Engineer: How does a helical binder grip a surface that mixes aromatic and aliphatic side chains with charges and exposed backbone? The target is a small secreted protein from Fusarium, or possibly one domain of it.

The target sequence is: MHYTTILSTILSLAVATSANAAALNPRATRKANEFVSDNCAQGTASYEHNSGFINDVTMDDTSNSVYFAAGPWFYYDGKTENGGSCTGNLLGSWANDNDHPCVNLNQRGGDSRRIRCVRWNNGI

The starting design, a 92-residue minibinder, is: NSREELERMYADAERRFYSIAREFLSPEQARRALRAYARRARGRSLEQASDVMQFLMEYIYMINPGNPEMLRRINSLAASLARFRREARAAQ

Co-folded model of the target and the binder:
Amino acid sequence: MHYTTILSTILSLAVATSANAAALNPRATRKANEFVSDNCAQGTASYEHNSGFINDVTMDDTSNSVYFAAGPWFYYDGKTENGGSCTGNLLGSWANDNDHPCVNLNQRGGDSRRIRCVRWNNGI
Amino acid sequence: NSREELERMYADAERRFYSIAREFLSPEQARRALRAYARRARGRSLEQASDVMQFLMEYIYMINPGNPEMLRRINSLAASLARFRREARAAQ
């Protein structure tokens, strides 16, 4: 389904790929924005993490999805400890060329381990 | 835990990191990863260098996603590093 309504345009930025904005803005701020809904639904935003300097972000227990920008982002099932890095198991990742910037924190295609922390890492 | 124990824990983790890189990356990719590790860990405390190691495990995962044995070994190593960091902080 193509998202062509006014709400679809906003939801495309929140739910479907919004590569146009991120790809056209070479200084796009890293984002790992939390939502109470499981699909980054408009109106369910809870915690914003928008900064060129964020690295490790614990997901609040009330959040059920996260919207990413300016990846890559890596997901872990353990929260940060003492202001440090994410802990626990590496569950997966999101990259800028991913078609779906919204990630369900509680399940991903049969993987039901909860994402409790996300970490930005642009590699080598 | 004594300083010697922490150093042994770190050395064991480092050997396992090298093994993962050599086993699951092409020779060129492994050389790049190990060189990046050496460069970024230089002059750092063992705790800081363990962060570099975790950083590079994420790189290894990103270029070979979907290998369940590799992911199991990465996560086993990450658990060892988390224990190392916790013990290192407790010893301060």

Analyst: It has to cover the greasy parts while giving buried polar groups a partner. At the start, binder helix 3 lies across the target's strand residues F74, Y76, R119 and N121, helix 4 meets the loop around L90, and helix 2 reaches G123 and I124. All structures and binding effects here come from computational prediction, not laboratory measurement.

Engineer: What does I20L + A82N do to the binder?

Analyst: It gives a large predicted gain and becomes the working design. Position 20, in helix 1, has no stable target contact before or after. In helix 4, A82 had none either, but the longer asparagine reaches the target's T87. Binder Q54 also settles against target R119, and binder R89 against the target's own N82. A wider footprint may help, though neither edit can be credited alone.

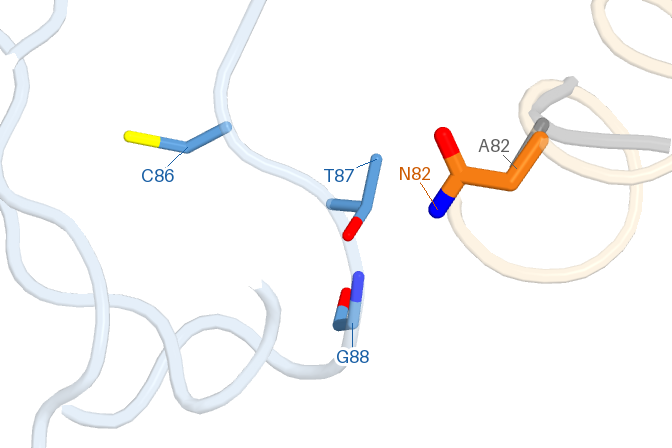
A82N is shown beside target C86, T87 and G88, with the old side chain gray, the new one orange and the target's residues blue. Dashes in these pictures mark polar contacts in a single prediction; the text counts only contacts that most of the models share.

Engineer: And Y59R, in helix 3?

Analyst: That variant is predicted to bind better, so the edit is carried forward. The tyrosine rested on target I124. Arginine instead hydrogen-bonds to the backbone of N121 and lies along N122 and G123, while binder L56 loses its contact with I124. A long hydrogen-bond donor seems to suit this loop's exposed backbone.

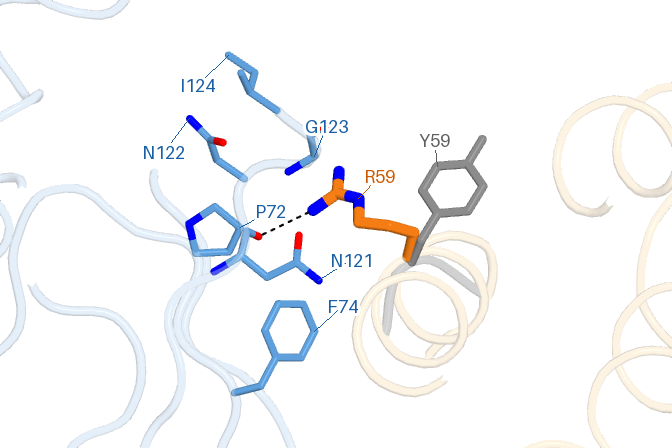
Y59R is shown with target N121, N122, G123 and I124.

Engineer: What about D51L + E58L, in the same helix?

Analyst: The predicted loss is large, and the working design stays. Binder D51 hydrogen-bonded to target S85, whereas leucine finds no lasting partner. Binder E58 lay against target F74, Y76 and R119, hydrogen-bonding to Y76 and N121 and forming a salt bridge with R119. L58 touches F74, L90 and N121 but cannot make those bonds. The binder moves, and its Q54 loses its hold on target Y76, C86 and R119. Stripping out polar bonds is the likely cost, shared in unknown proportion between the edits.

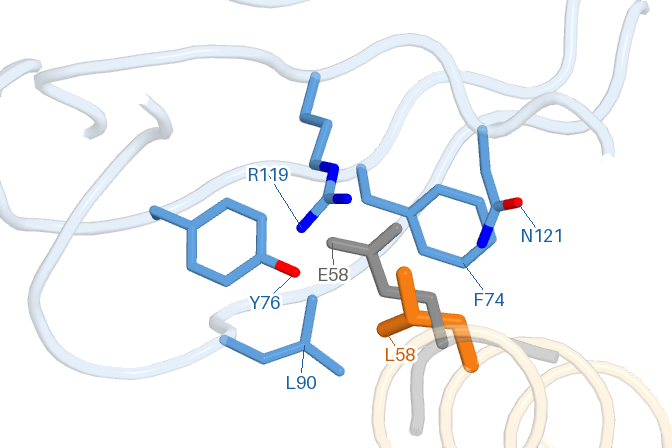
E58L is shown among target F74, Y76, L90, R119 and N121.

Engineer: How does D51N + Y61D fare?

Analyst: It is predicted to bind far worse and is dropped. No reliable bound arrangement emerges, so there are no new contacts to read. Binder Y61, in helix 3, covered target F74, L90 and G92, and a short, charged aspartate is probably a poor fit there. Asparagine at 51 could in principle still bond to target S85, but its effect isn't isolated.

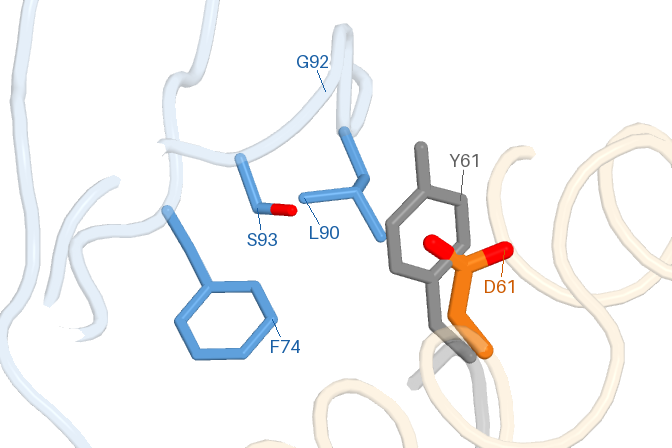
Y61D is shown near target F74, L90 and G92, with the variant laid onto the earlier design's pose.

Engineer: What happens with Y61T alone?

Analyst: A large predicted loss, so tyrosine stays. Threonine only grazes target F74 and L90 and no longer reaches G92. Binder M57 also comes away from target Y76, and binder I74 from target L90. The ring appears to fill a space that a small side chain cannot, and may help seat its neighbors.

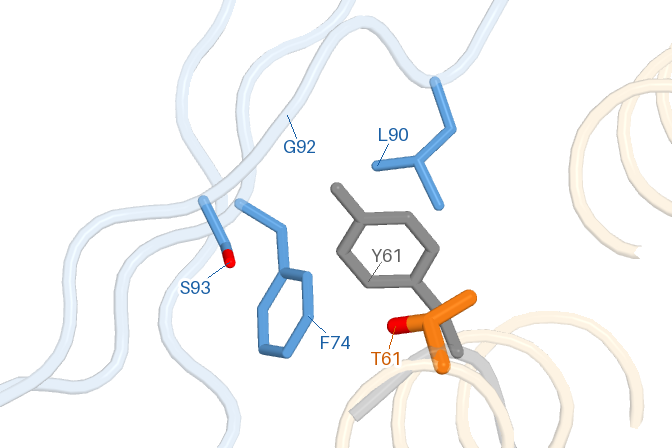
Y61T is shown with target F74, L90, G92 and S93.

Engineer: And L71F, in helix 4?

Analyst: It is predicted to bind worse and is not kept. Leucine sat against target L90. Phenylalanine touches both L90 and L91, but the binder changes position. Possibly the rigid ring fits only at the expense of the rest of the interface.

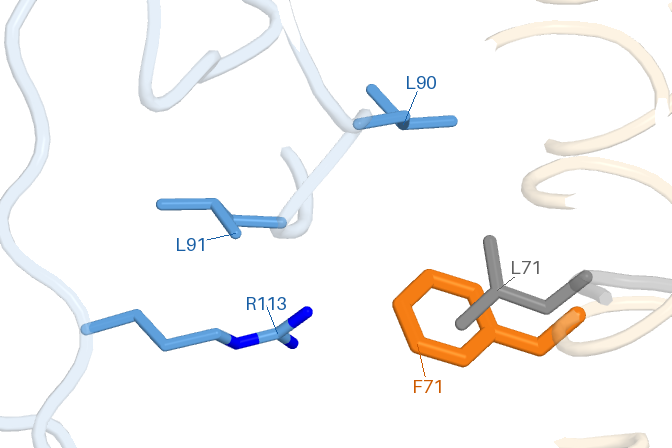
L71F is shown beside target L90, L91 and R113.

Engineer: What about L71Y?

Analyst: This is also a predicted loss, and leucine remains. Tyrosine keeps the contact with target L90 and adds hydrogen bonds to that residue's backbone and to R113. Those contacts don't explain the result, although both aromatics trailing leucine suggests that a ring is awkward here.

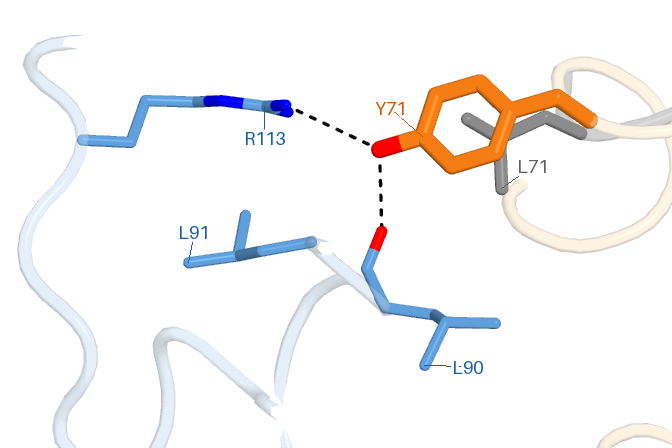
L71Y is shown beside target L90, L91 and R113.

Engineer: What does E58M do?

Analyst: The variant is predicted to bind far worse and is set aside. Its placement on the target is too uncertain to describe. Methionine has similar reach to glutamate but lacks the carboxylate that engaged target Y76, R119 and N121. With only one edit made, this points to the acidic group itself.

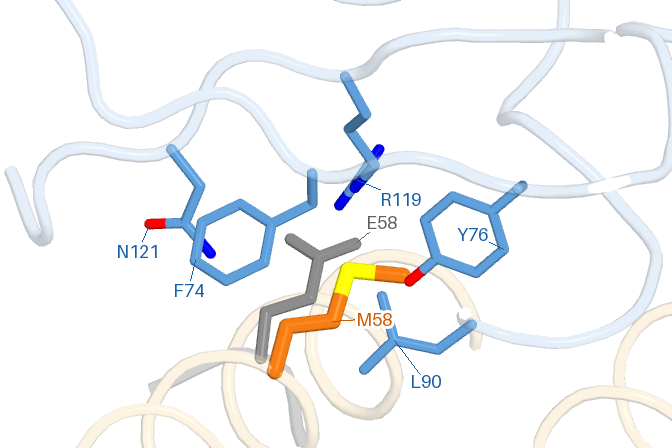
E58M is shown near target Y76, R119 and N121, with the variant laid onto the earlier design's pose.

Engineer: And E58K?

Analyst: Another large predicted loss leaves glutamate in place. Again no trustworthy complex forms. Lysine would put a positive charge beside target R119, where the salt bridge was. Repulsion may contribute, but neutral methionine also fares badly, so the missing carboxylate could be reason enough.

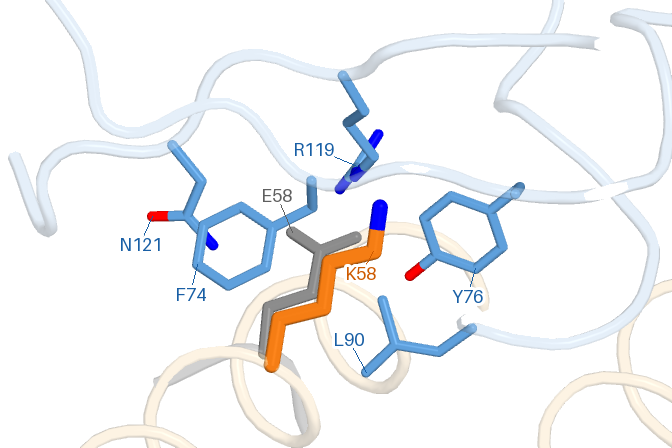
E58K is shown near target Y76, R119 and N121, with the variant laid onto the earlier design's pose.

Engineer: How about Y61L?

Analyst: It is predicted to bind much worse, so the working design is unchanged. Leucine still meets target F74 and L90, but it misses G92, and the binder sits differently. Hydrophobicity alone seems insufficient. Glycine has no side chain, so it leaves a surface that a broad, flat ring can cover well.

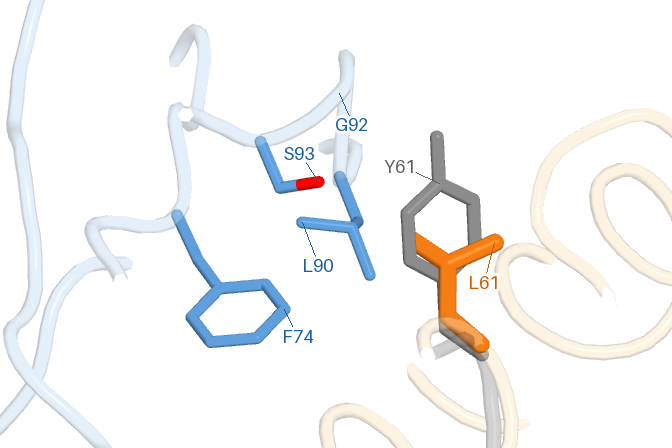
Y61L is shown with target F74, L90, G92 and S93.

Engineer: What comes of N82F + R86Q, in helix 4?

Analyst: The pair brings a large predicted loss and is discarded. In the working design, binder N82 touches target T87 and hydrogen-bonds to the backbone of G88, while binder R86 forms a salt bridge with target E81. Phenylalanine lies against E81 and T87 without the hydrogen bond, and glutamine merely brushes E81. Either lost polar link could be responsible, or both.

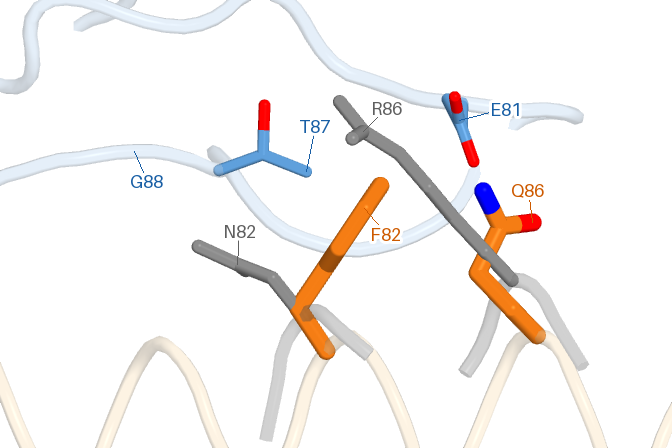
N82F and R86Q are shown with target E81, T87 and G88.

Engineer: And R89G, further along that helix?

Analyst: Predicted binding is about the same, and the working design keeps arginine. Binder R89 lay against target E81 and formed a salt bridge with it, whereas glycine just skims the target's N82. That bridge looks dispensable, perhaps because it lies at the edge of the interface and binder R86 also pairs with E81.

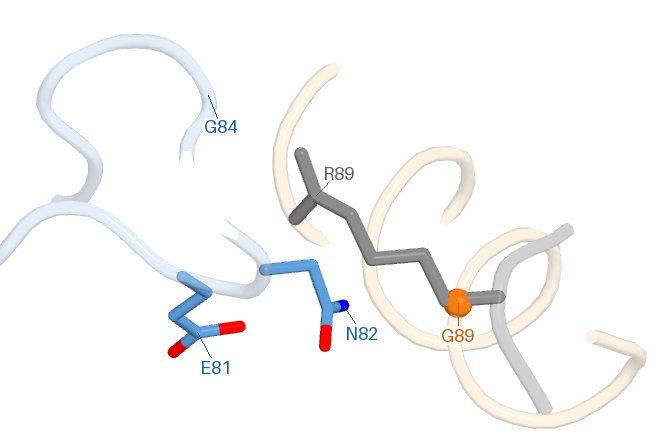
R89G is shown near target E81, N82 and G84.

Engineer: What does Q54S + E58K give?

Analyst: A large predicted loss, so neither edit is adopted. The binder finds no dependable position. Its Q54, in helix 3, hydrogen-bonded to target Y76 and the backbone of C86 and leaned on R119, a span serine is probably too short to cover. But E58K does comparable damage alone, so this says little about position 54.

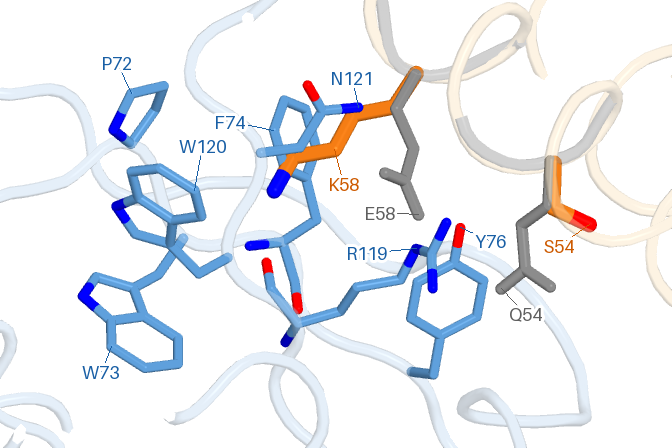
Q54S and E58K are shown near target F74, Y76, R119 and N121, with the variant laid onto the earlier design's pose.

Engineer: What about Y61N?

Analyst: Asparagine is predicted to bind far worse than tyrosine, which stays. There is no credible docked structure to inspect. A small polar amide presumably cannot replace the ring over target F74, L90 and G92, in line with the threonine and leucine results.

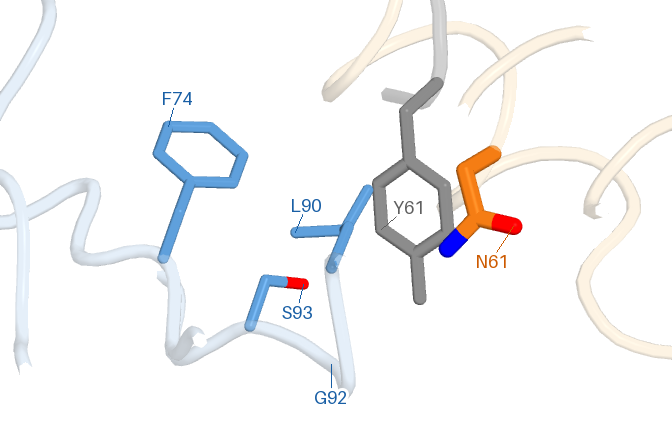
Y61N is shown near target F74, L90 and G92, with the variant laid onto the earlier design's pose.

Engineer: And N75H + R85N, both in helix 4?

Analyst: Together they cause a large predicted loss and are not carried forward. How this variant would sit is unresolved. Binder N75 rested on target N89 and hydrogen-bonded to the backbone of L90, while binder R85 only skirted target S85 and C86. The bulkier histidine may spoil that backbone bond, but the edits can't be separated.

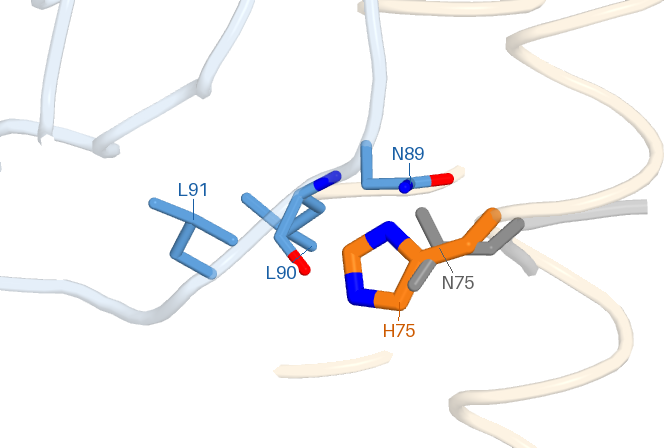
N75H is shown near target N89, L90 and L91, with the variant laid onto the earlier design's pose.

Engineer: What does R59S do?

Analyst: It is predicted to bind worse, so arginine is retained. Serine loses the hydrogen bond to the backbone of target N121 and makes only faint contact with N121 and G123. The binder repositions, its F55 gaining target I124 and its M62 leaving target P72. Since arginine also outperforms tyrosine, both reach and the backbone bond probably matter.

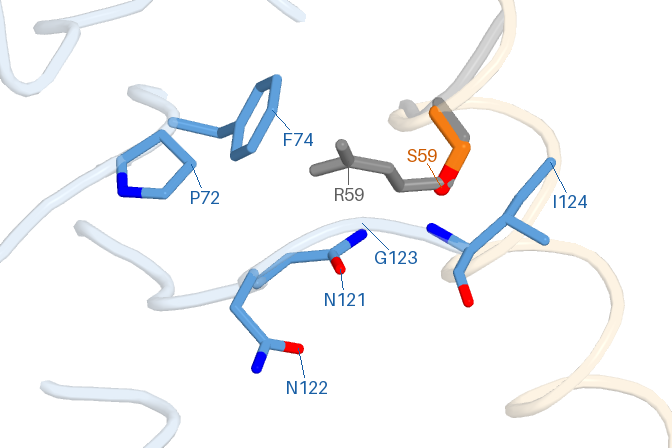
R59S is shown with target P72, N121, N122, G123 and I124.

Engineer: Which design comes out best overall?

Analyst: The one carrying I20L + A82N + Y59R, which has a confidently modelled interface and a large predicted gain over the start.

Its sequence is: NSREELERMYADAERRFYSLAREFLSPEQARRALRAYARRARGRSLEQASDVMQFLMERIYMINPGNPEMLRRINSLAASLNRFRREARAAQ

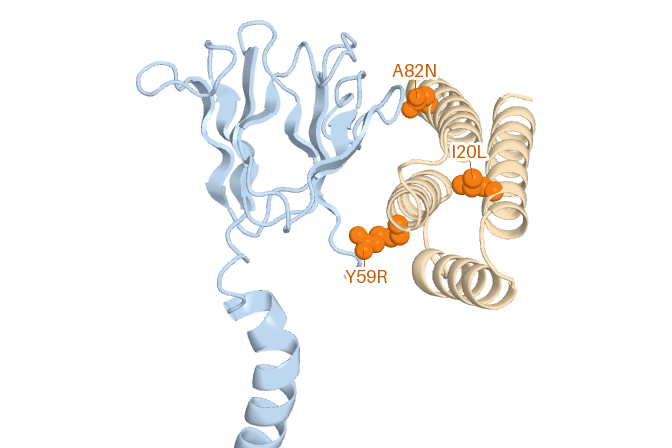
The whole final complex is shown with the target pale blue, the binder pale orange and the side chains that differ from the start as orange spheres.

Engineer: So what does this target want from a binder?

Analyst: The predictions most clearly favor two side chains on helix 3: glutamate at 58, bonding to target Y76, R119 and N121, and tyrosine at 61, covering target F74, L90 and G92. They also favor arginine at 59 for the backbone of target N121, and leucine over an aromatic at 71, against target L90.

Around that core, they support keeping binder D51, Q54, N75, N82 and R86 as polar partners for the target's Y76 and the loop from E81 to L90, though those positions change only in paired edits. Binder R89 appears optional. The predictions argue against removing the acid at 58, shrinking the ring at 61 or trading polar bonds for hydrophobic bulk, and an added contact does not by itself bring a predicted gain.